Student: The target is acyl-CoA thioester hydrolase YbgC from Spirochaetota.

Target sequence: MHIFPVRVYYSDTDCGGIVYHARYLDFAEHARTELLREIAQRHRFDGNQSAMLNLSKTGFVVKSITIDYRKPAKLDDLLEVRTTVTSMKRFSMTLTQQVFKDEDLIADLLVKVAAIHLDTLKPQPLGDDLQKAFLGG

Starting binder: GEEEEKREILEALADDFEDWDDGEPSEWLMNMYKSLLKDYGDEEFIKKIEKAKGWTEIRNIIVEYLKQQ

This is the structural model for those sequences.
């Protein structure tokens, strides 16, 4: 499970001071980006050049997101986006992303992403080392 | 060899699609996968893939093709 902290700013809220619902999608995306950064840094540190090359050529596109809004969040709240890869396949993966304020579940996301090759824009298979990195931790 | 690698890719793609719903699929995303799949079959397979309108149909075309190989 990966944890990404998020502070709610004015630009994240509507006129009532409640987080605008679309902002949760951006919080979730930023959390996925930081997970990718952490995996890339781990492979660079371990000298795993095959996994680093595979990841550097790979983009991820969202196939679908399902989101349930459970409780509001407000200006200056400190949130956590908690990310777990719940299914890993050769060309895609499914992530569960939960937004918490302390122990309160604020929003719950089911995210399906597909891996693409950045140069060709065709589906890109994820190598075994990357699949293990996304599942393990 | 080359034929086993193609089979492995087709099997992996069919597995990927197993739990993808058919709602209104992204035409852009589907065309990306169709472009890849055209590298892996004969003319009849390619024609079926081009006409497919959902992930379930694409998966079924792949599975049927693999049965014939």
């Amino acid at each position: 499970m990966h944890i990404f902290p998020v502070r709610v700013y004015y630009s994240d809220t509507d006129c009532g001071g409640i987080v605008y619902h679309a902002r949760y999608l951006d919080f979730a995306e930023h959390a996925r980006t930081e997970l990718l950064r952490e995996i890339a840094q781990r492979h660079r540190f371990d000298g795993n050049q095959s996994a680093m090359l595979n990841l550097s050529k790979t983009g991820f596109v969202v196939k679908s997101i399902t989101i349930d809004y459970r409780k509001p969040a407000k200006l200056d709240d400190l949130l956590e986006v908690r990310t777990t890869v719940t299914s890993m396949k050769r060309f895609s993966m499914t992530l569960t992303q939960q937004v918490f304020k302390d122990e309160d579940l604020i929003a719950d996301l089911l995210v399906k992403v597909a891996a693409i090759h950045l140069d060709t824009l065709k589906p890109q298979p994820l190598g075994d080392d990357l699949q293990k990195a996304f599942l393990g931790g | 060899g080359e034929e086993e690698e193609k089979r492995e890719i087709l099997e992996a793609l069919a597995d990927d699609f197993e739990d993808w719903d058919d709602g209104e699929p992204s035409e852009w995303l589907m065309n990306m996968y169709k472009s890849l799949l055209k590298d892996y079959g004969d003319e009849e397979f390619i024609k079926k893939i081009e006409k497919a309108k959902g992930w379930t149909e694409i998966r079924n075309i792949i599975v049927e093709y693999l049965k014939q190989q």

Every structure and effect here is predicted, and none rests on a binding measurement.

The first candidate swaps binder leucine 29 to phenylalanine. The leucine, in helix 2, rests against the target's Lys63. Does it gain or lose affinity?

Tutor: It gains predicted affinity and becomes the reference. Phe29 reaches the target's Val61, Val62 and Ala114 as well as Lys63, so the broad ring probably covers these strands better. Binder Trp55 also meets Lys63, while binder Asp21 loses its salt bridge there and binder Tyr33 leaves Ala114.

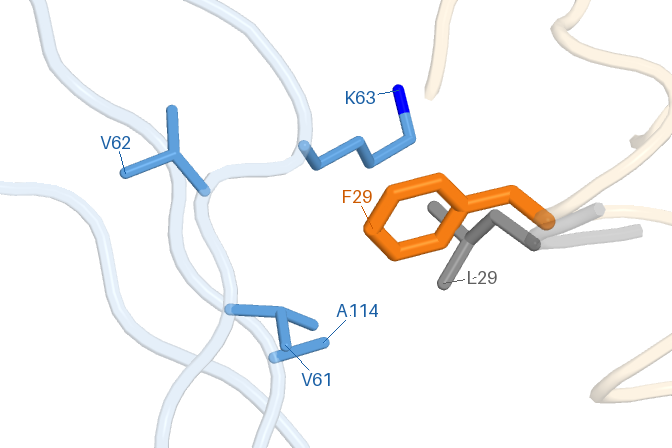
Leucine 29 to phenylalanine beside target Val61, Val62, Lys63 and Ala114, with the old side chain gray, the new one orange and target residues blue. Dashes in these pictures mark polar contacts in a single prediction; the discussion ignores those that don't recur across predictions.

Student: What would you expect from phenylalanine 29 to tyrosine, on that same patch?

Tutor: Expect weaker binding, so Phe29 stays. Tyr29 hydrogen-bonds to the target backbone at Val62 and Lys63 but stops packing against Val62 and Ala114. The new bonds may not repay the cost of stripping water from the hydroxyl.

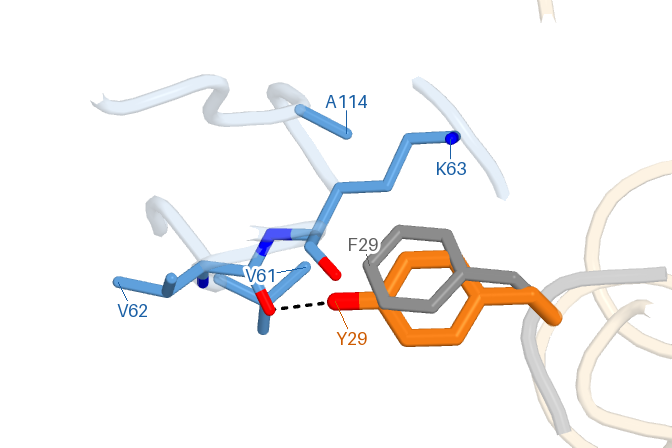
Phenylalanine 29 to tyrosine, with target Val61, Val62, Lys63 and Ala114.

Student: Binder Gly1 has no lasting target contact, and Leu36 in helix 2 touches the target's Pro123. True or false: glycine 1 to serine plus leucine 36 to phenylalanine boosts affinity.

Tutor: True, predicted affinity rises, and both swaps enter the reference. Ser1 makes no stable contact, while Phe36 spans the target's Phe91 and Pro123. Binder Ile9 also picks up target Pro125. The ring is the likelier contributor, though this pair cannot establish that.

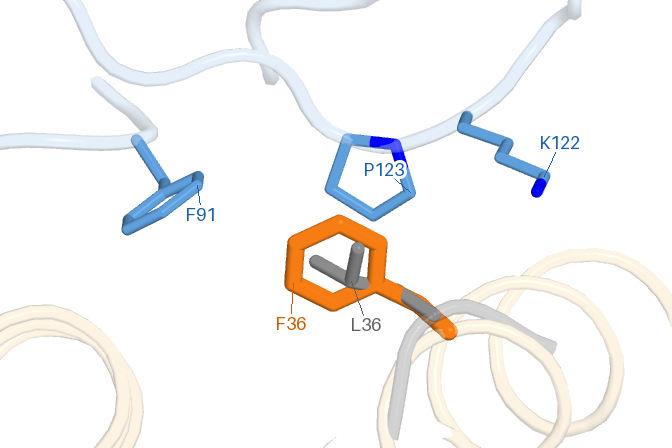
Leucine 36 to phenylalanine, with target Phe91, Lys122 and Pro123.

Student: In helix 1, Asp16 lies against the target's Lys89 and Phe91, hydrogen-bonding to Ser92 and the backbone from Arg90 to Ser92. Binder Asp19 pairs with target Lys89, and loop residue Trp20 touches target Lys63. Is the interaction reinforced by aspartate 16 to tyrosine, aspartate 19 to arginine and tryptophan 20 to phenylalanine?

Tutor: No, it is predicted to be severely undermined, and the reference stands. No reliable bound arrangement emerges. Tyrosine probably cannot reproduce the aspartate's hydrogen bonds, and arginine would put a positive charge near Lys89, but the effects cannot be separated.

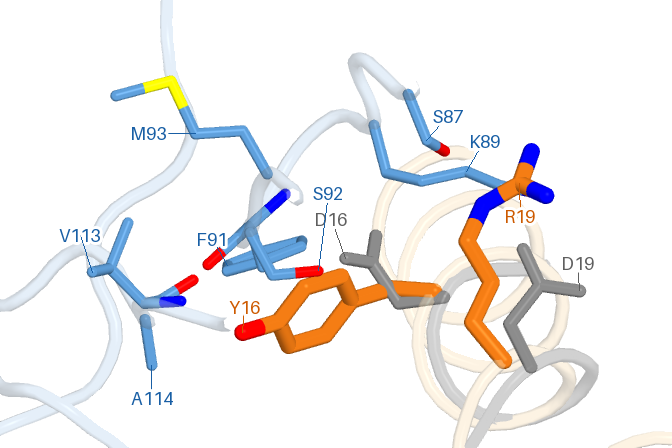
Aspartate 16 to tyrosine and aspartate 19 to arginine, laid onto the earlier design's pose near target Lys89, Phe91 and Ser92.

Student: Ile9 in helix 1 touches the target's Phe91 and Pro125, and Phe36 its Phe91 and Pro123. What do isoleucine 9 to tyrosine and phenylalanine 36 to valine do to binding?

Tutor: They weaken it greatly in the prediction, and neither is kept. Tyr9 retains only Phe91, while Val36 sits against the target's Lys122 and Pro123, away from Phe91. Either loss of hydrophobic contact could contribute.

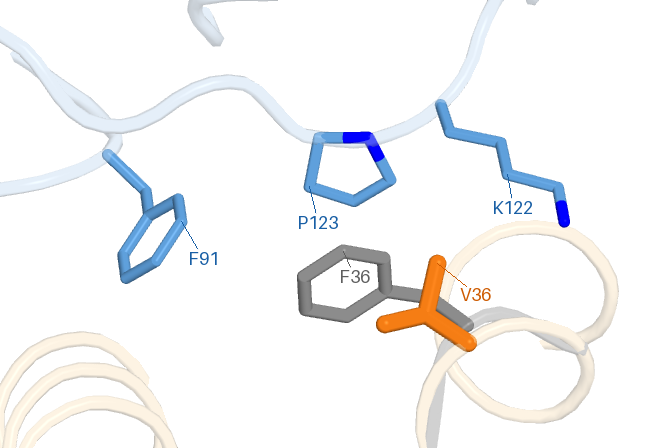
Phenylalanine 36 to valine, with target Phe91, Lys122 and Pro123.

Student: Does phenylalanine 36 to methionine, on its own, gain or lose affinity at the target's Phe91 and Pro123?

Tutor: It loses predicted affinity, so Phe36 remains. Met36 touches both partners, and binder Asp39 even gains a salt bridge to target Lys122, so the contacts don't explain the drop. A flexible chain may fit less snugly than a flat ring.

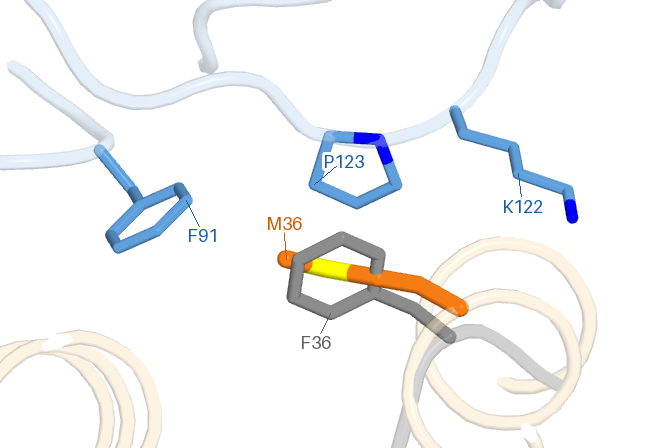
Phenylalanine 36 to methionine, with target Phe91, Lys122 and Pro123.

Student: What would you expect from isoleucine 9 to methionine, aspartate 16 to phenylalanine and methionine 32 to isoleucine? Ile9 and Asp16 sit as before, and Met32 in helix 2 touches the target's Ile116 and Pro123.

Tutor: Expect much weaker binding, leaving the reference unchanged. Met9 keeps the same partners, and Ile32 trades Ile116 for target Lys122. Phe16 lies against the target's Phe91, Ser92 and Ala114 with none of the aspartate's hydrogen bonds, and binder Asp15 loses its backbone bond to target Lys89. That vanished network is a plausible cause, though not an isolated one.

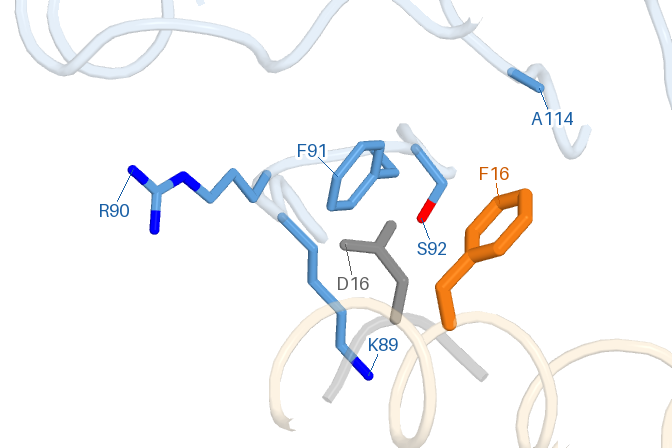
Aspartate 16 to phenylalanine, with target Lys89, Arg90, Phe91, Ser92 and Ala114.

Student: Trp20 leans on the target's Lys63, which Trp55 in helix 4 only grazes. True or false: tryptophan 20 to valine with tryptophan 55 to glutamate raises affinity.

Tutor: False; predicted affinity falls, and both are dropped. Glu55 forms a salt bridge with Lys63, but Val20 has no steady partner and binder Phe36 slips off target Phe91. The charge pair apparently cannot offset the lost packing.

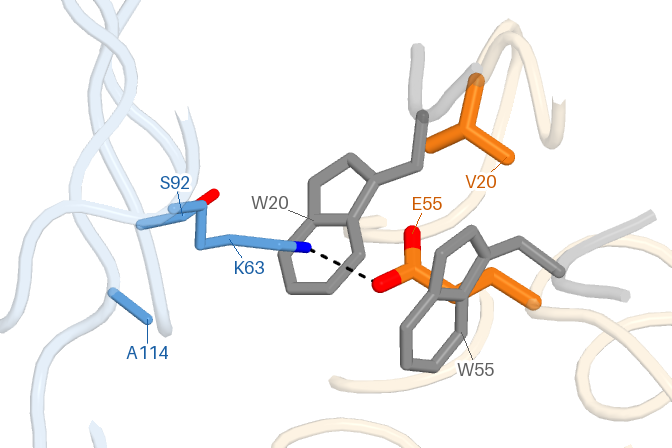
Tryptophan 20 to valine and tryptophan 55 to glutamate, with target Lys63, Ser92 and Ala114.

Student: Leu13 in helix 1 sits against the target's Phe91. Does leucine 13 to valine reinforce the interaction?

Tutor: No, it is predicted to undermine it badly, and Leu13 stays. Val13 still touches Phe91, so the contacts alone give no explanation. Valine is shorter and less suited to helices, which could loosen the fit.

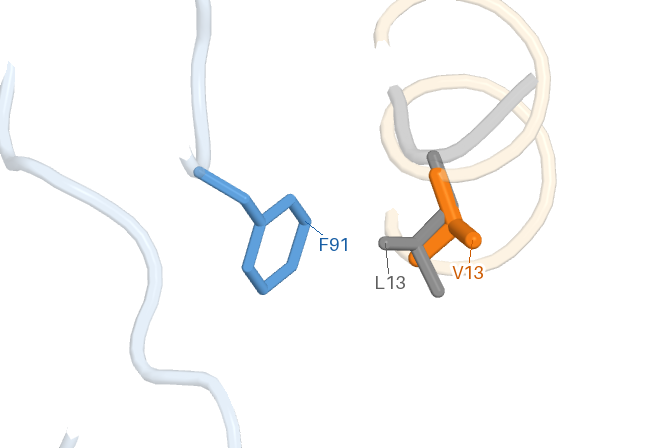
Leucine 13 to valine beside target Phe91.

Student: What, if anything, do glycine 23 to asparagine, proline 25 to arginine and serine 35 to aspartate do? The first two are in a loop and the third in helix 2, all without lasting target contact.

Tutor: They strengthen predicted binding, and all three join the reference. The new residues make no stable target contact either, but binder Glu24 now forms salt bridges with the target's Lys63 and Lys112. Replacing its glycine and proline neighbours may reshape the loop, though no single swap can be credited.

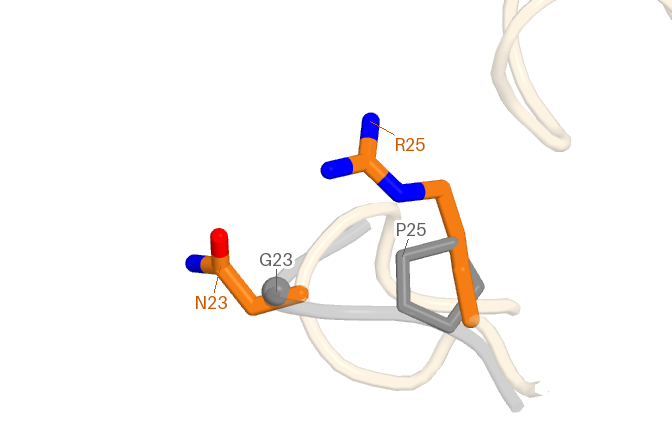
Glycine 23 to asparagine and proline 25 to arginine, with no target residue near enough to draw.

Student: With Ile9 against the target's Phe91 and Pro125, does isoleucine 9 to proline gain or lose affinity?

Tutor: It loses affinity in the prediction and is set aside. Pro9 only brushes Phe91 and misses Pro125. Proline has less reach and may also disturb the helix, since it lacks a backbone NH.

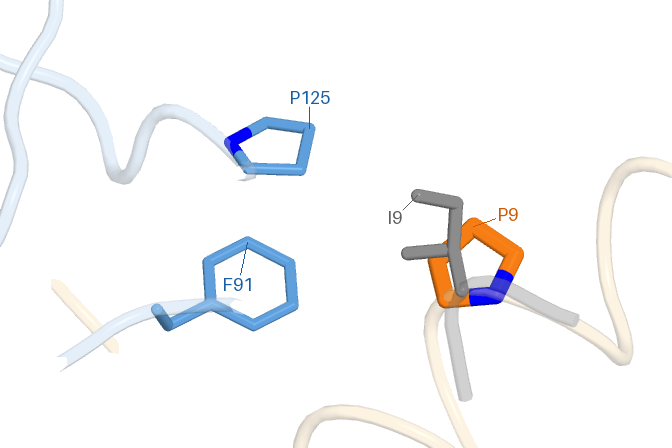
Isoleucine 9 to proline, with target Phe91 and Pro125.

Student: Trp20 now touches the target's Lys63 and Ser92, and Tyr33 in helix 2 its Pro123. What would you expect from tryptophan 20 to leucine with tyrosine 33 to methionine?

Tutor: Expect far weaker binding, so both aromatics remain. Met33 keeps Pro123, but Leu20 hardly reaches Lys63. Binder Glu24 loses target Lys63, Phe29 loses target Val61, and Ile9 loses target Pro125. One or both rings may help seat the wider interface.

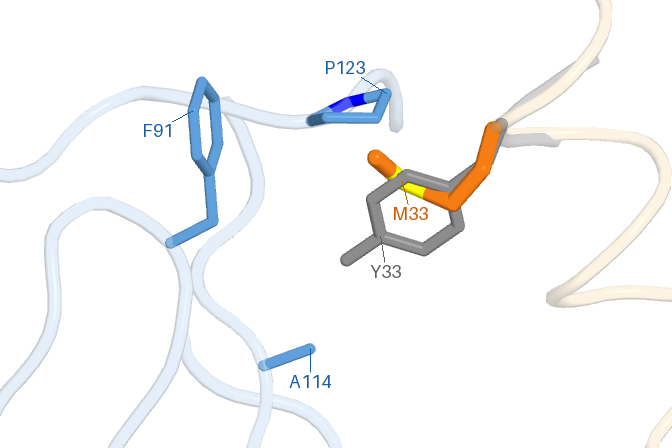
Tyrosine 33 to methionine, with target Phe91, Ala114 and Pro123.

Student: True or false: leucine 13 to glutamate, against the target's Phe91, boosts affinity.

Tutor: False; predicted affinity drops sharply, and the reference holds. Glu13 still meets Phe91, but binder Asp16 loses its bond to the target's Arg90 backbone, and binder Ile9 and Trp28 leave target Pro125 and Val61, respectively. A charge probably suits this hydrophobic spot poorly. Taken with valine, this suggests that both shape and nonpolar character matter.

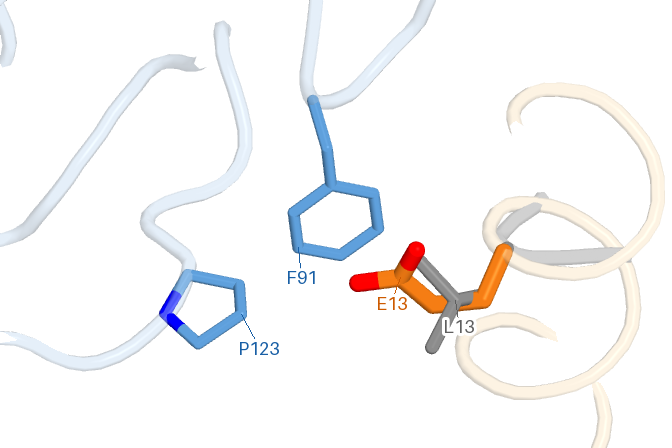
Leucine 13 to glutamate, with target Phe91 and Pro123.

Student: Phe36 still spans the target's Phe91 and Pro123. Is the interaction reinforced by phenylalanine 36 to leucine, the starting residue?

Tutor: No, the prediction has it undermined, so Phe36 is kept. Leu36 holds Pro123 but loses Phe91. This lone reversal supports the idea that the ring drove the earlier gain alongside Ser1.

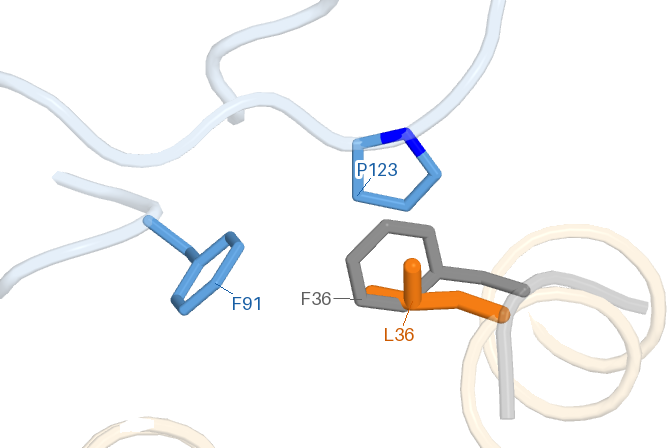
Phenylalanine 36 to leucine, with target Phe91 and Pro123.

Student: What does phenylalanine 36 to isoleucine do between those same two partners?

Tutor: It greatly weakens predicted binding and is not kept. Ile36 touches the target's Lys122 and Pro123 but misses Phe91, and binder Ile9 loses target Pro125, although binder Asp19 gains contacts. Branching next to the backbone may suit this helix position poorly. Since methionine reaches Phe91 and still falls short, the ring's shape probably matters as well as its reach.

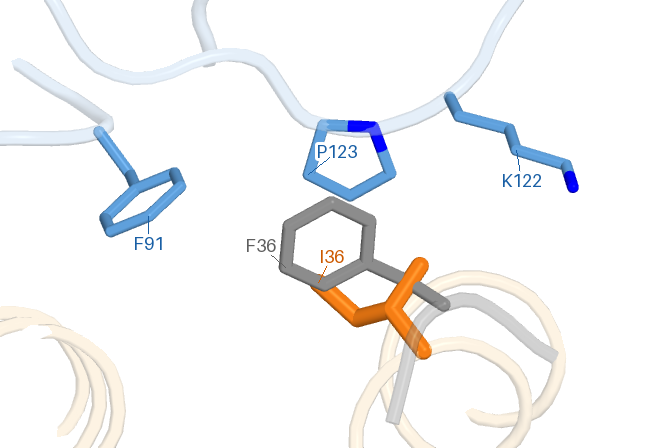
Phenylalanine 36 to isoleucine, with target Phe91, Lys122 and Pro123.

Student: Ile9 touches the target's Phe91 and Pro125, Ala12 in helix 1 its Arg90 and Phe91, and Glu24 pairs with its Lys63 and Lys112. Do isoleucine 9 to valine, alanine 12 to lysine and glutamate 24 to alanine gain or lose affinity?

Tutor: They lose predicted affinity and are discarded. Val9 only skims Phe91, Lys12 keeps just Arg90, and Ala24 forms neither salt bridge. Binder Phe36 also leaves Phe91. Thinner packing and lost charge pairs could both contribute.

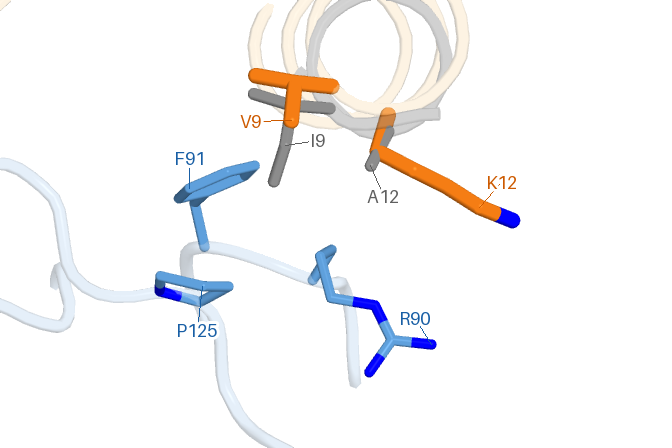
Alanine 12 to lysine and isoleucine 9 to valine, with target Arg90, Phe91 and Pro125.

Student: Which design is best overall?

Tutor: The one carrying Ser1, Asn23, Arg25, Phe29, Asp35 and Phe36. It is predicted to bind far better than the start, with a confidently modelled interface.

Final binder: SEEEEKREILEALADDFEDWDDNERSEWFMNMYKDFLKDYGDEEFIKKIEKAKGWTEIRNIIVEYLKQQ

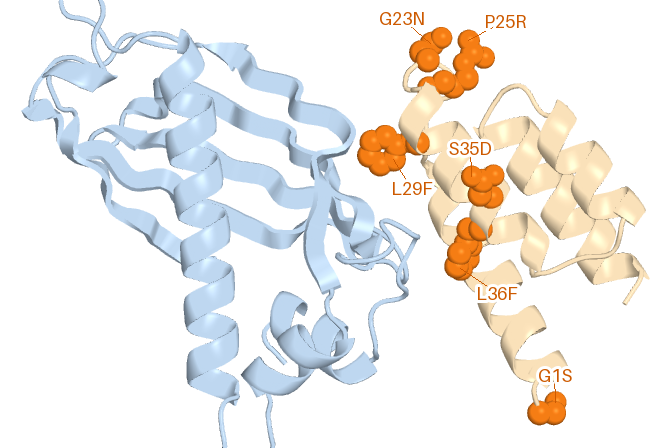
The whole final complex, with the target pale blue, the binder pale orange and side chains that differ from the start as orange spheres.

Student: What does this target want from a binder?

Tutor: The predictions favor a hydrophobic cluster around the target's Phe91, made of binder Ile9, Ala12, Leu13 and Phe36, with Phe36, Met32 and Tyr33 covering target Pro123. They favor phenylalanine at binder position 29, against the target's Val61 and Lys63.

The preferred design also places acids at polar sites: binder Asp16 at the target backbone from Arg90 to Ser92, Asp19 at target Lys89, and Glu24 at target Lys63 and Lys112. Binder Trp20 lies on target Lys63 and Ser92. Support for these residues is less direct, because they are only swapped in combinations.

The predictions argue against proline at binder position 9, a shorter or charged side chain at 13, a hydroxyl on the ring at 29 and aliphatic replacements at 36. More tentatively, they argue against aromatics at 16 and smaller residues at 20.